# Redesigning a minibinder for a bacterial DUF2203 domain-containing protein

Target sequence: MSDEPEDTLEADGELPGRRLYTVAGANALIPHLGRVFDRLDAGRVQIQELVEELASLGVQIGHAVPPPLAADPEVRPLLEVLFEVNEELREVLSELSELGVEIKGLDGLVDVRSRYEGRIVYLCWRRGEPAFTHWHELEAGFPGRAPILEADDFEGTLLV

Starting binder: SEEEEEAAELIEKYLENLIGFLKIYKEMEEEGKIEENPALFEFIMILIKINISILEDYKEYLEEEEKQ

The two are predicted to dock like this:
């Protein structure tokens, strides 16, 4: 059990969403993040299509709410699919929260936390980039991001 | 009836889903992320509103029945 000198060994009971990532650990997320944004895009379209189909049946969801026809055989299946899409999107968002992945823009902006020079910072990624190649201070945001010059300077905890 | 039982099950599922979204919202609030990510917040609110609308519609339907 001789291991790295980092804090990667203290992984019990830590709060979800407080994870710190190395650059390598963050890069390992990228295939999953691509699928997440694909699912979010598809889910938004599915919801729009379901809402429009329900409206064509006289059921308006989201704002002006008509009487529910949950037992109606034409409406009930659409409400069930709407639930399933809605539930899946919730599960995706909950999973990201548990991984400490922060969506900063639905067009594909992602931050994860890391430790750099003794402080917490964000490693920053935009959908389409092949790796996490930039970082920024917590309050600086995407416009204030800087290139990662030495990946080994960024420390993680549970996910090395 | 069986149709009413199936509708009640669907409503229960929507209620559980709403609770799950409220947990996500609470986590964002505790970390101070609401103002930082307005687009994500707006998206979550749209999803929450769908659940609330379904639940309110069903509640109103049951009150109109007055079957008791």
């Amino acid at each position: 059990m001789s291991d790295e000198p980092e804090d990667t060994l203290e992984a019990d009971g830590e709060l979800p969403g407080r994870r710190l990532y190395t650059v390598a650990g963050a890069n390992a997320l990228i295939p999953h993040l691509g699928r997440v944004f694909d699912r979010l895009d598809a889910g938004r379209v599915q919801i729009q299509e379901l809402v429009e189909e329900l409206a064509s049946l006289g059921v308006q969801i989201g704002h002006a709410v008509p009487p529910p026809l949950a037992a109606d055989p034409e409406v009930r299946p659409l409400l069930e699919v709407l639930f399933e899409v809605n539930e899946e999107l919730r599960e995706v968002l909950s999973e990201l929260s548990e991984l400490g992945v922060e969506i900063k823009g639905l067009d594909g902006l992602v931050d994860v936390r890391s430790r750099y020079e003794g402080r917490i910072v964000y490693l920053c990624w935009r959908r389409g980039e092949p790796a996490f190649t930039h970082w920024h201070e917590l309050e600086a945001g995407f416009p204030g991001r800087a290139p990662i010059l030495e990946a080994d300077d960024f420390e993680g905890t549970l996910l090395v | 009836s069986e149709e009413e039982e199936e509708a009640a099950e669907l409503i229960e599922k929507y209620l559980e889903n709403l609770i799950g979204f409220l947990k996500i919202y609470k986590e964002m609030e505790e970390e101070g992320k609401i103002e930082e990510n307005p687009a994500l917040f707006e998206f979550i609110m749209i999803l929450i509103k769908i659940n609330i609308s379904i639940l309110e519609d069903y509640k109103e339907y049951l009150e109109e029945e007055e079957k008791q």

All structures and binding outcomes here are computed, not measured.

## Ile24Asp + Ile50Val

In the binder's first helix, Ile24 touches target Leu93 and Ser94. In its second, Ile50 meets target Ile47, Ile61 and Leu82. Is predicted binding increased, decreased or unchanged?

Result: Sharply decreased. No reliable complex emerges, and either replacement could be responsible. The starting design remains the reference.

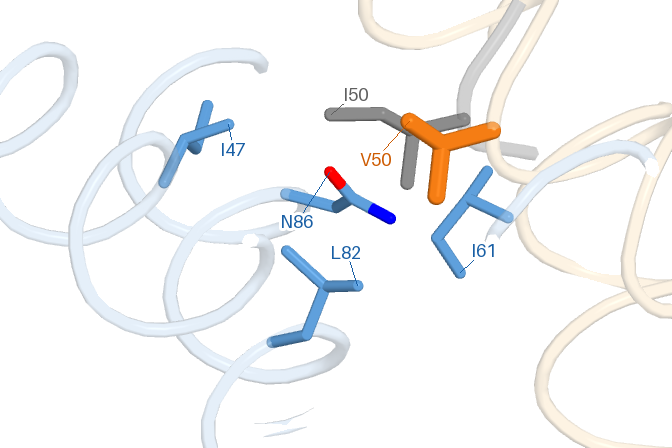
Ile50Val near target Ile47, Ile61 and Leu82, with the old side chain gray, the new one orange and target residues blue. Only one of the repeated predictions is pictured each time, with dashes for its possible hydrogen bonds; the discussion ignores those that don't recur across predictions.

## Leu10Ile + Leu47Thr

Binder Leu10 rests against target Arg76, Leu79 and Glu80, and binder Leu47 against target Asn86 and Leu89. Quick check: predicted gain, loss or wash?

Result: A large loss, with no convincing pose. Both new side chains branch near the backbone, which may suit these helices poorly.

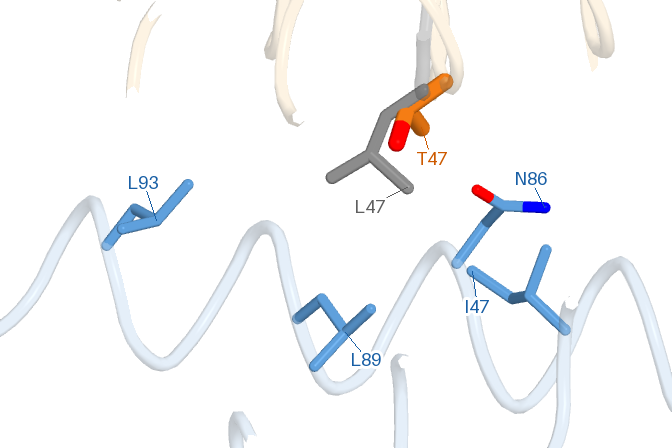
Leu47Thr near target Asn86 and Leu89.

## Ile24Asp

Ile24, beside target Leu93 and Ser94, now changes alone. Is this mutant predicted to bind more strongly?

Result: No, far more weakly, and its placement is uncertain. A charge probably fits badly against leucine, which could explain the first mutant too.

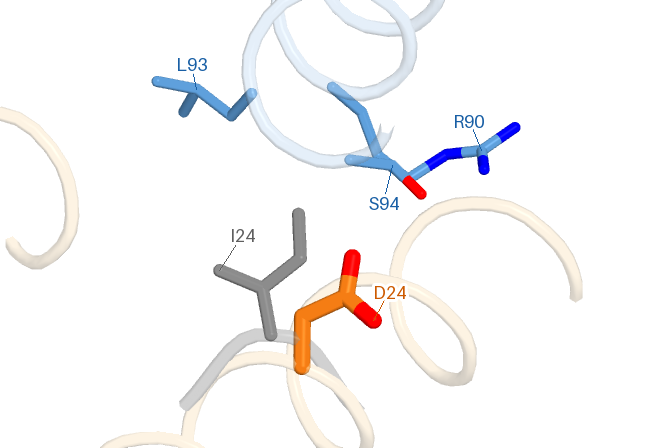
Ile24Asp, laid onto the reference pose, near target Leu93 and Ser94.

## Leu40Val + Leu47Lys

Binder Leu40 touches target Ile103, while binder Leu47 meets target Asn86 and Leu89. Do these replacements help or hurt predicted binding?

Result: They hurt badly, leaving no dependable pose. Both mutants that make position 47 polar suffer, though each has a second replacement.

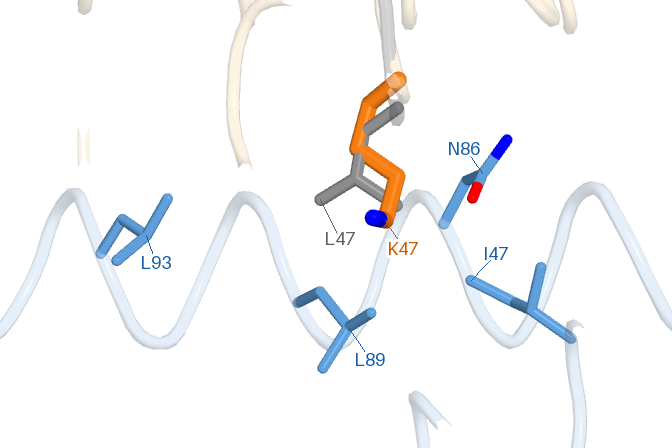
Leu47Lys near target Asn86 and Leu89.

## Glu6Met + Ile50Val

Binder Glu6 forms a salt bridge with target Arg76, and Ile50 sits against target Ile47, Ile61 and Leu82. What's the likely effect?

Result: Likely no real change in binding, so the reference stays. Met6 trades the salt bridge for packing on Arg76, and Val50 keeps only Leu82. Neither loss seems decisive here.

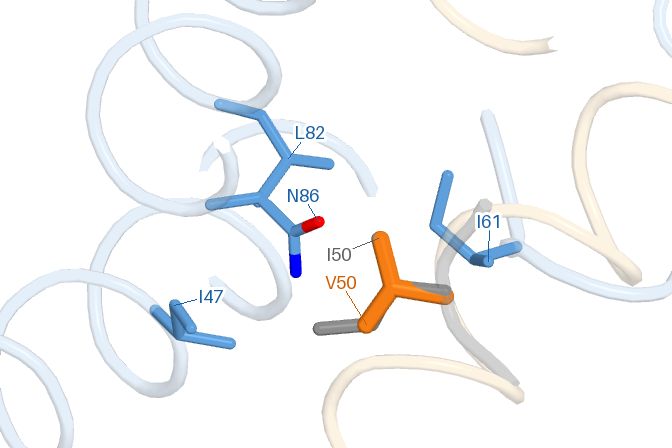
Ile50Val near target Ile47, Ile61 and Leu82.

## Lys13Met + Ile50Ser

Binder Lys13 leans on target Phe83, and Ile50 occupies the patch around target Leu82. Does predicted binding rise, fall or hold?

Result: It falls steeply, with no trustworthy pose. Serine is probably too small and polar for that greasy patch, though Met13 may contribute.

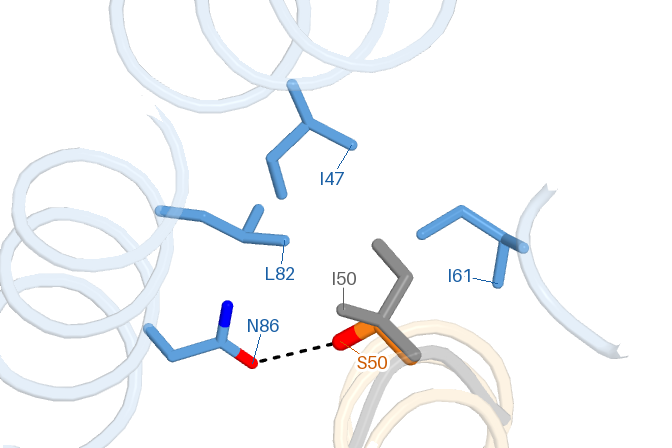
Ile50Ser near target Ile47, Ile61 and Leu82.

## Asp57Asn

Asp57, in the binder's second helix, touches Val65 in a target loop. Predicted gain, loss or wash?

Result: A large gain, making this the new reference. Asn57 adds contact with target Ala64 and hydrogen-bonds to Val65's backbone. Unlike aspartate, its neutral amide can donate a hydrogen bond, which probably suits this loop.

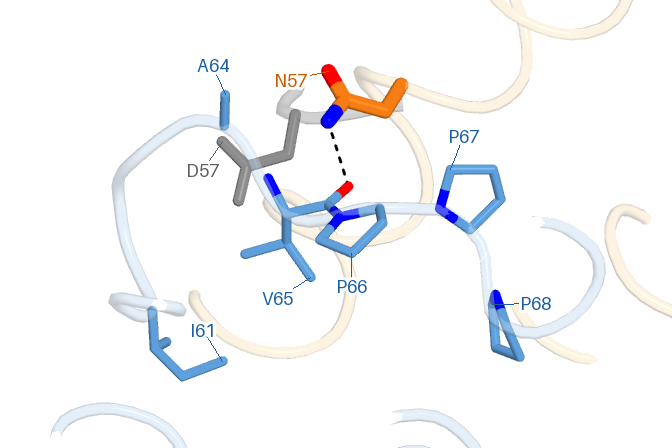
Asp57Asn near target Ala64 and Val65.

## Ile46Glu + Leu55Ile

Binder Ile46 only grazes target Ile47, and binder Leu55 has no lasting target contact. Is the mutant a stronger predicted binder?

Result: Yes, stronger, and both replacements carry forward. Neither new residue steadily touches the target. Binder Ala7 gains contact with target Ala71 while other contacts come and go, leaving the improvement unexplained.

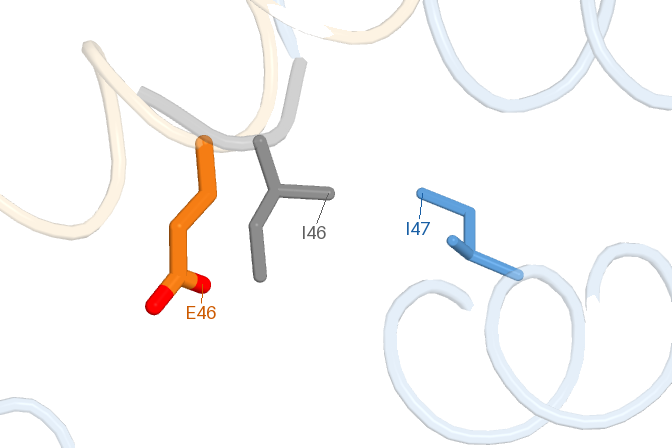
Ile46Glu near target Ile47.

## Asn17Leu

Binder Asn17 lies against target Phe83 and Glu87 and hydrogen-bonds to Asn86 and Arg90. Does leucine help or hurt in the model?

Result: It hurts. Leu17 touches all four residues but loses both hydrogen bonds, suggesting that this spot needs a polar partner.

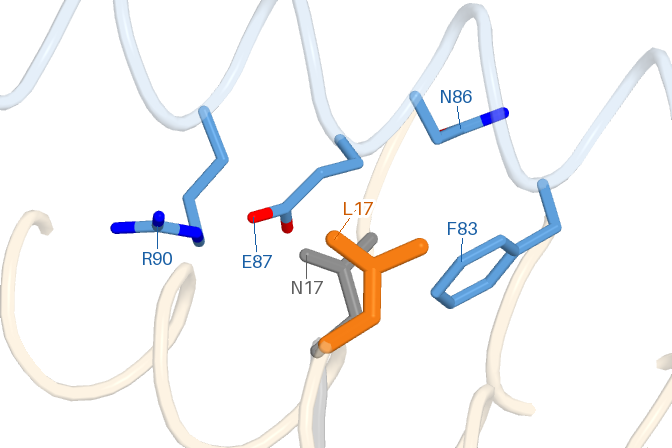
Asn17Leu near target Phe83, Asn86, Glu87 and Arg90.

## Ala7Asp + Ala39Ile

Binder Ala7 sits against target Ala71, and binder Ala39 brushes target Leu106. What effect is expected?

Result: Likely a loss in binding, although Asp7 forms a salt bridge with target Arg76 and Ile39 packs against Leu106. Losing the Ala71 contact may outweigh these additions.

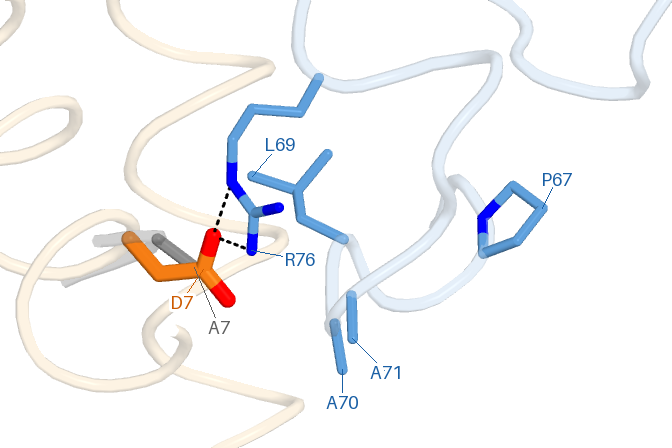
Ala7Asp near target Ala71 and Arg76.

## Asn37Asp + Ala39Ile

Asn37, in the binder's loop, touches target Lys104, and Ala39 just reaches target Leu106. Is computed binding increased, decreased or unchanged?

Result: Greatly decreased. Asp37 adds a hydrogen bond to target Gly105's backbone and Ile39 meets Leu106, but binder Asn17 loses its bond to target Asn86. The pair may shift the binder unfavorably.

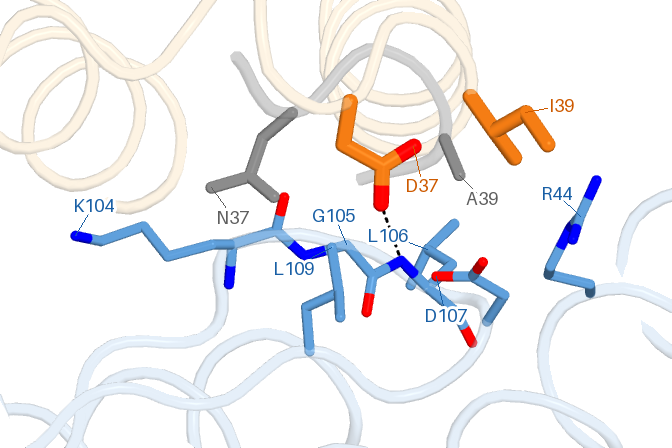
Asn37Asp + Ala39Ile near target Lys104, Gly105 and Leu106, with the old binder laid onto the new pose.

## Asn37Asp

Asn37, next to target Lys104, now changes alone. Predicted gain, loss or wash?

Result: A loss, smaller than the pair's. Asp37 bonds to Gly105's backbone but forms no salt bridge with Lys104. The contacts don't explain the drop.

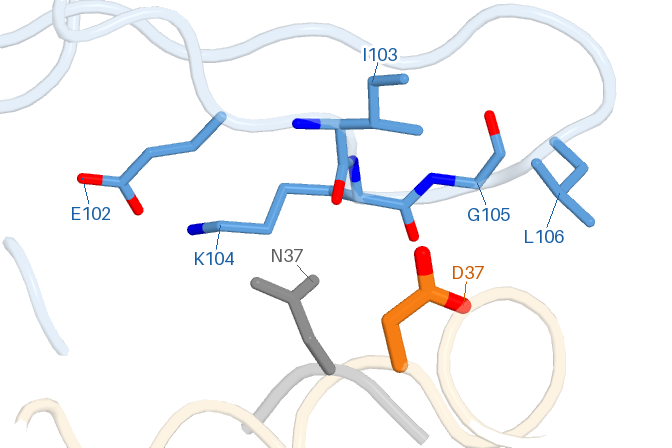
Asn37Asp near target Lys104 and Gly105.

## Glu3Asp + Ile24Asp

Binder Glu3 skims target Ala71, and Ile24 now rests on target Ser94. Is stronger binding predicted?

Result: No, much weaker. Asp3 and Asp24 form salt bridges with target Arg76 and Arg90, respectively, while binder Lys33 loses its bridge to target Glu102. Given its earlier solo result, Asp24 is the likelier cause.

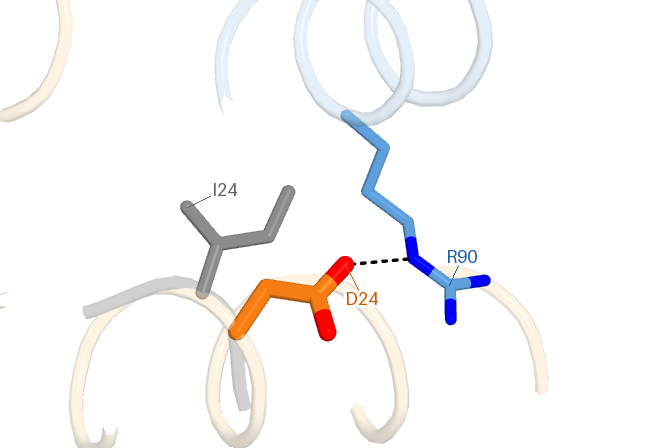
Ile24Asp near target Arg90, with the old binder laid onto the new pose.

## Ala39Ile

Ala39, at the edge of target Leu106, now changes alone. Does this help or hurt predicted binding?

Result: Neither, and the reference stays. Ile39 packs against Leu106 without evident benefit. This points to Asp7 in the earlier Ala7Asp pair, although Ile39 appears to deepen the loss alongside Asp37.

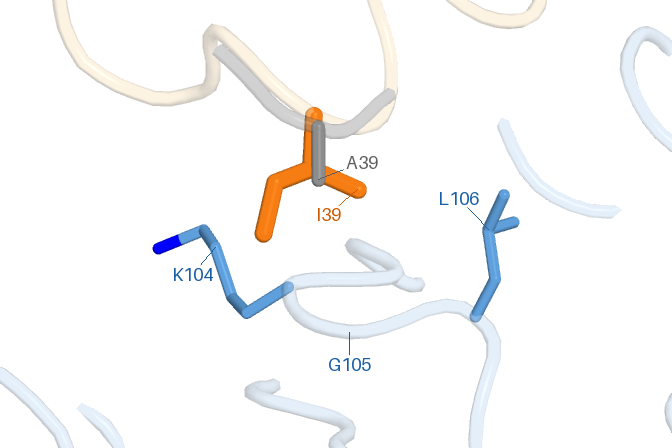
Ala39Ile near target Leu106.

## Ala7Lys

Binder Ala7 contacts target Ala71. What's the likely effect of lysine?

Result: Likely a loss in binding. Lys7 gives up Ala71 and grazes target Arg76, which loses its salt bridge to binder Glu6. With both charges faring poorly, this spot seems to prefer something small and neutral.

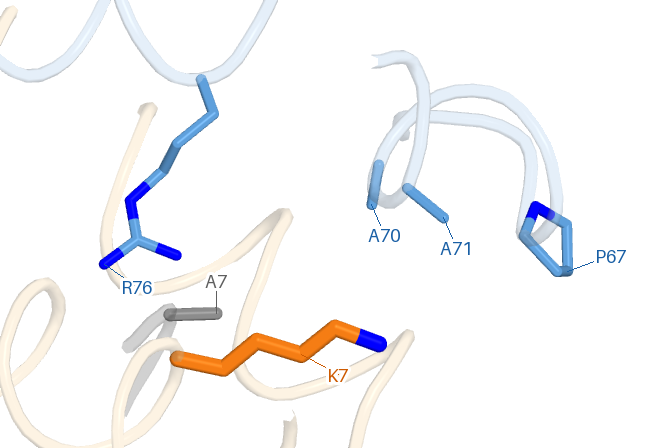
Ala7Lys near target Ala71 and Arg76.

## Tyr14Phe

Binder Tyr14 lies against target Phe83 and hydrogen-bonds to the backbone at Leu79 and Phe83. Does predicted binding rise, fall or hold?

Result: It falls. Phe14 keeps the packing but loses those bonds, so the hydroxyl probably helps anchor the binder.

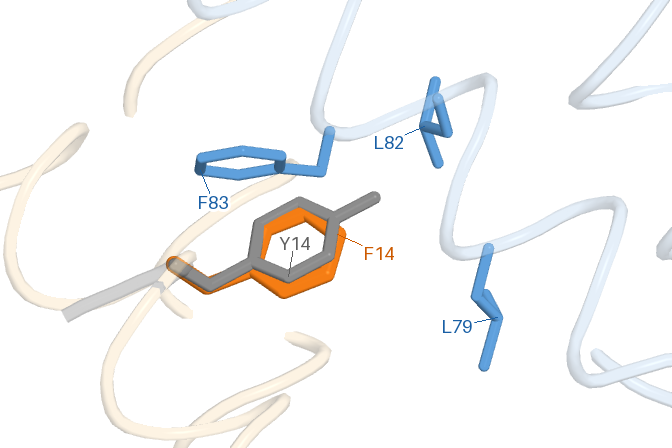
Tyr14Phe near target Leu79 and Phe83.

## Asn17Leu + Ile50Val

Asn17 hydrogen-bonds to target Asn86 and Arg90, while Ile50 touches target Ile47, Ile61 and Leu82. Predicted gain, loss or wash?

Result: A large loss. Leu17 again lacks the hydrogen bonds, and Val50 keeps only Ile61. Valine, tolerated earlier alongside Met6, may cost more once the polar anchor is gone.

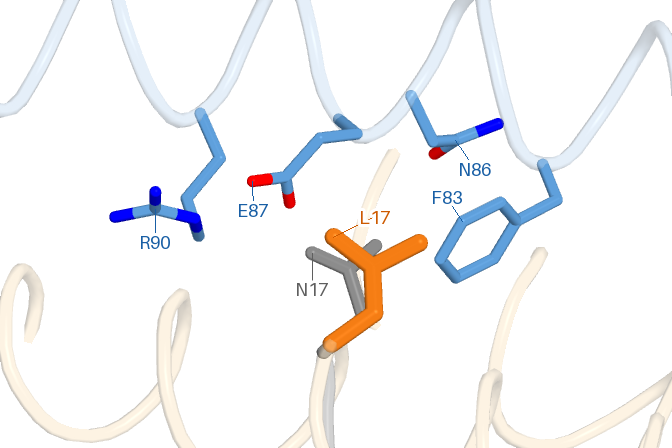
Asn17Leu near target Phe83, Asn86, Glu87 and Arg90.

## What this target wants

The best design carries Ile46Glu + Leu55Ile + Asp57Asn. It has a confidently modelled interface and is predicted to bind far better than the start.

Final binder: SEEEEEAAELIEKYLENLIGFLKIYKEMEEEGKIEENPALFEFIMELIKINISIIENYKEYLEEEEKQ

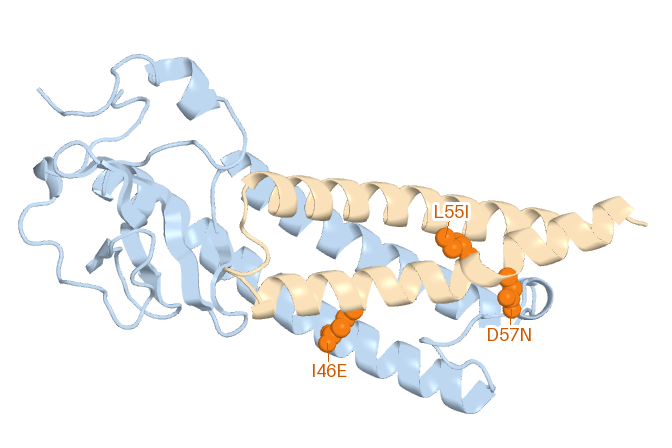
The final complex, with the target pale blue, the binder pale orange and the changed side chains as orange spheres.

The predictions favor precise hydrogen bonding from the binder's first helix: Tyr14 to the target backbone at Leu79 and Phe83, and Asn17 to target Asn86 and Arg90. They also favor a small Ala7 against target Ala71 and a nonpolar Ile24 near target Ser94.

In the second helix, they favor hydrophobic Leu47 against target Leu89 and Ile50 against target Ile47, Ile61 and Leu82, though that evidence comes from paired replacements. Asparagine is preferred over aspartate at binder positions 37 and 57, even though Asn57's loop contacts do not persist in the final model.

Avoid aspartate at 24, charge at 7 and nonpolar substitutes at 14 or 17. An added salt bridge or extra packing does not by itself improve predicted binding.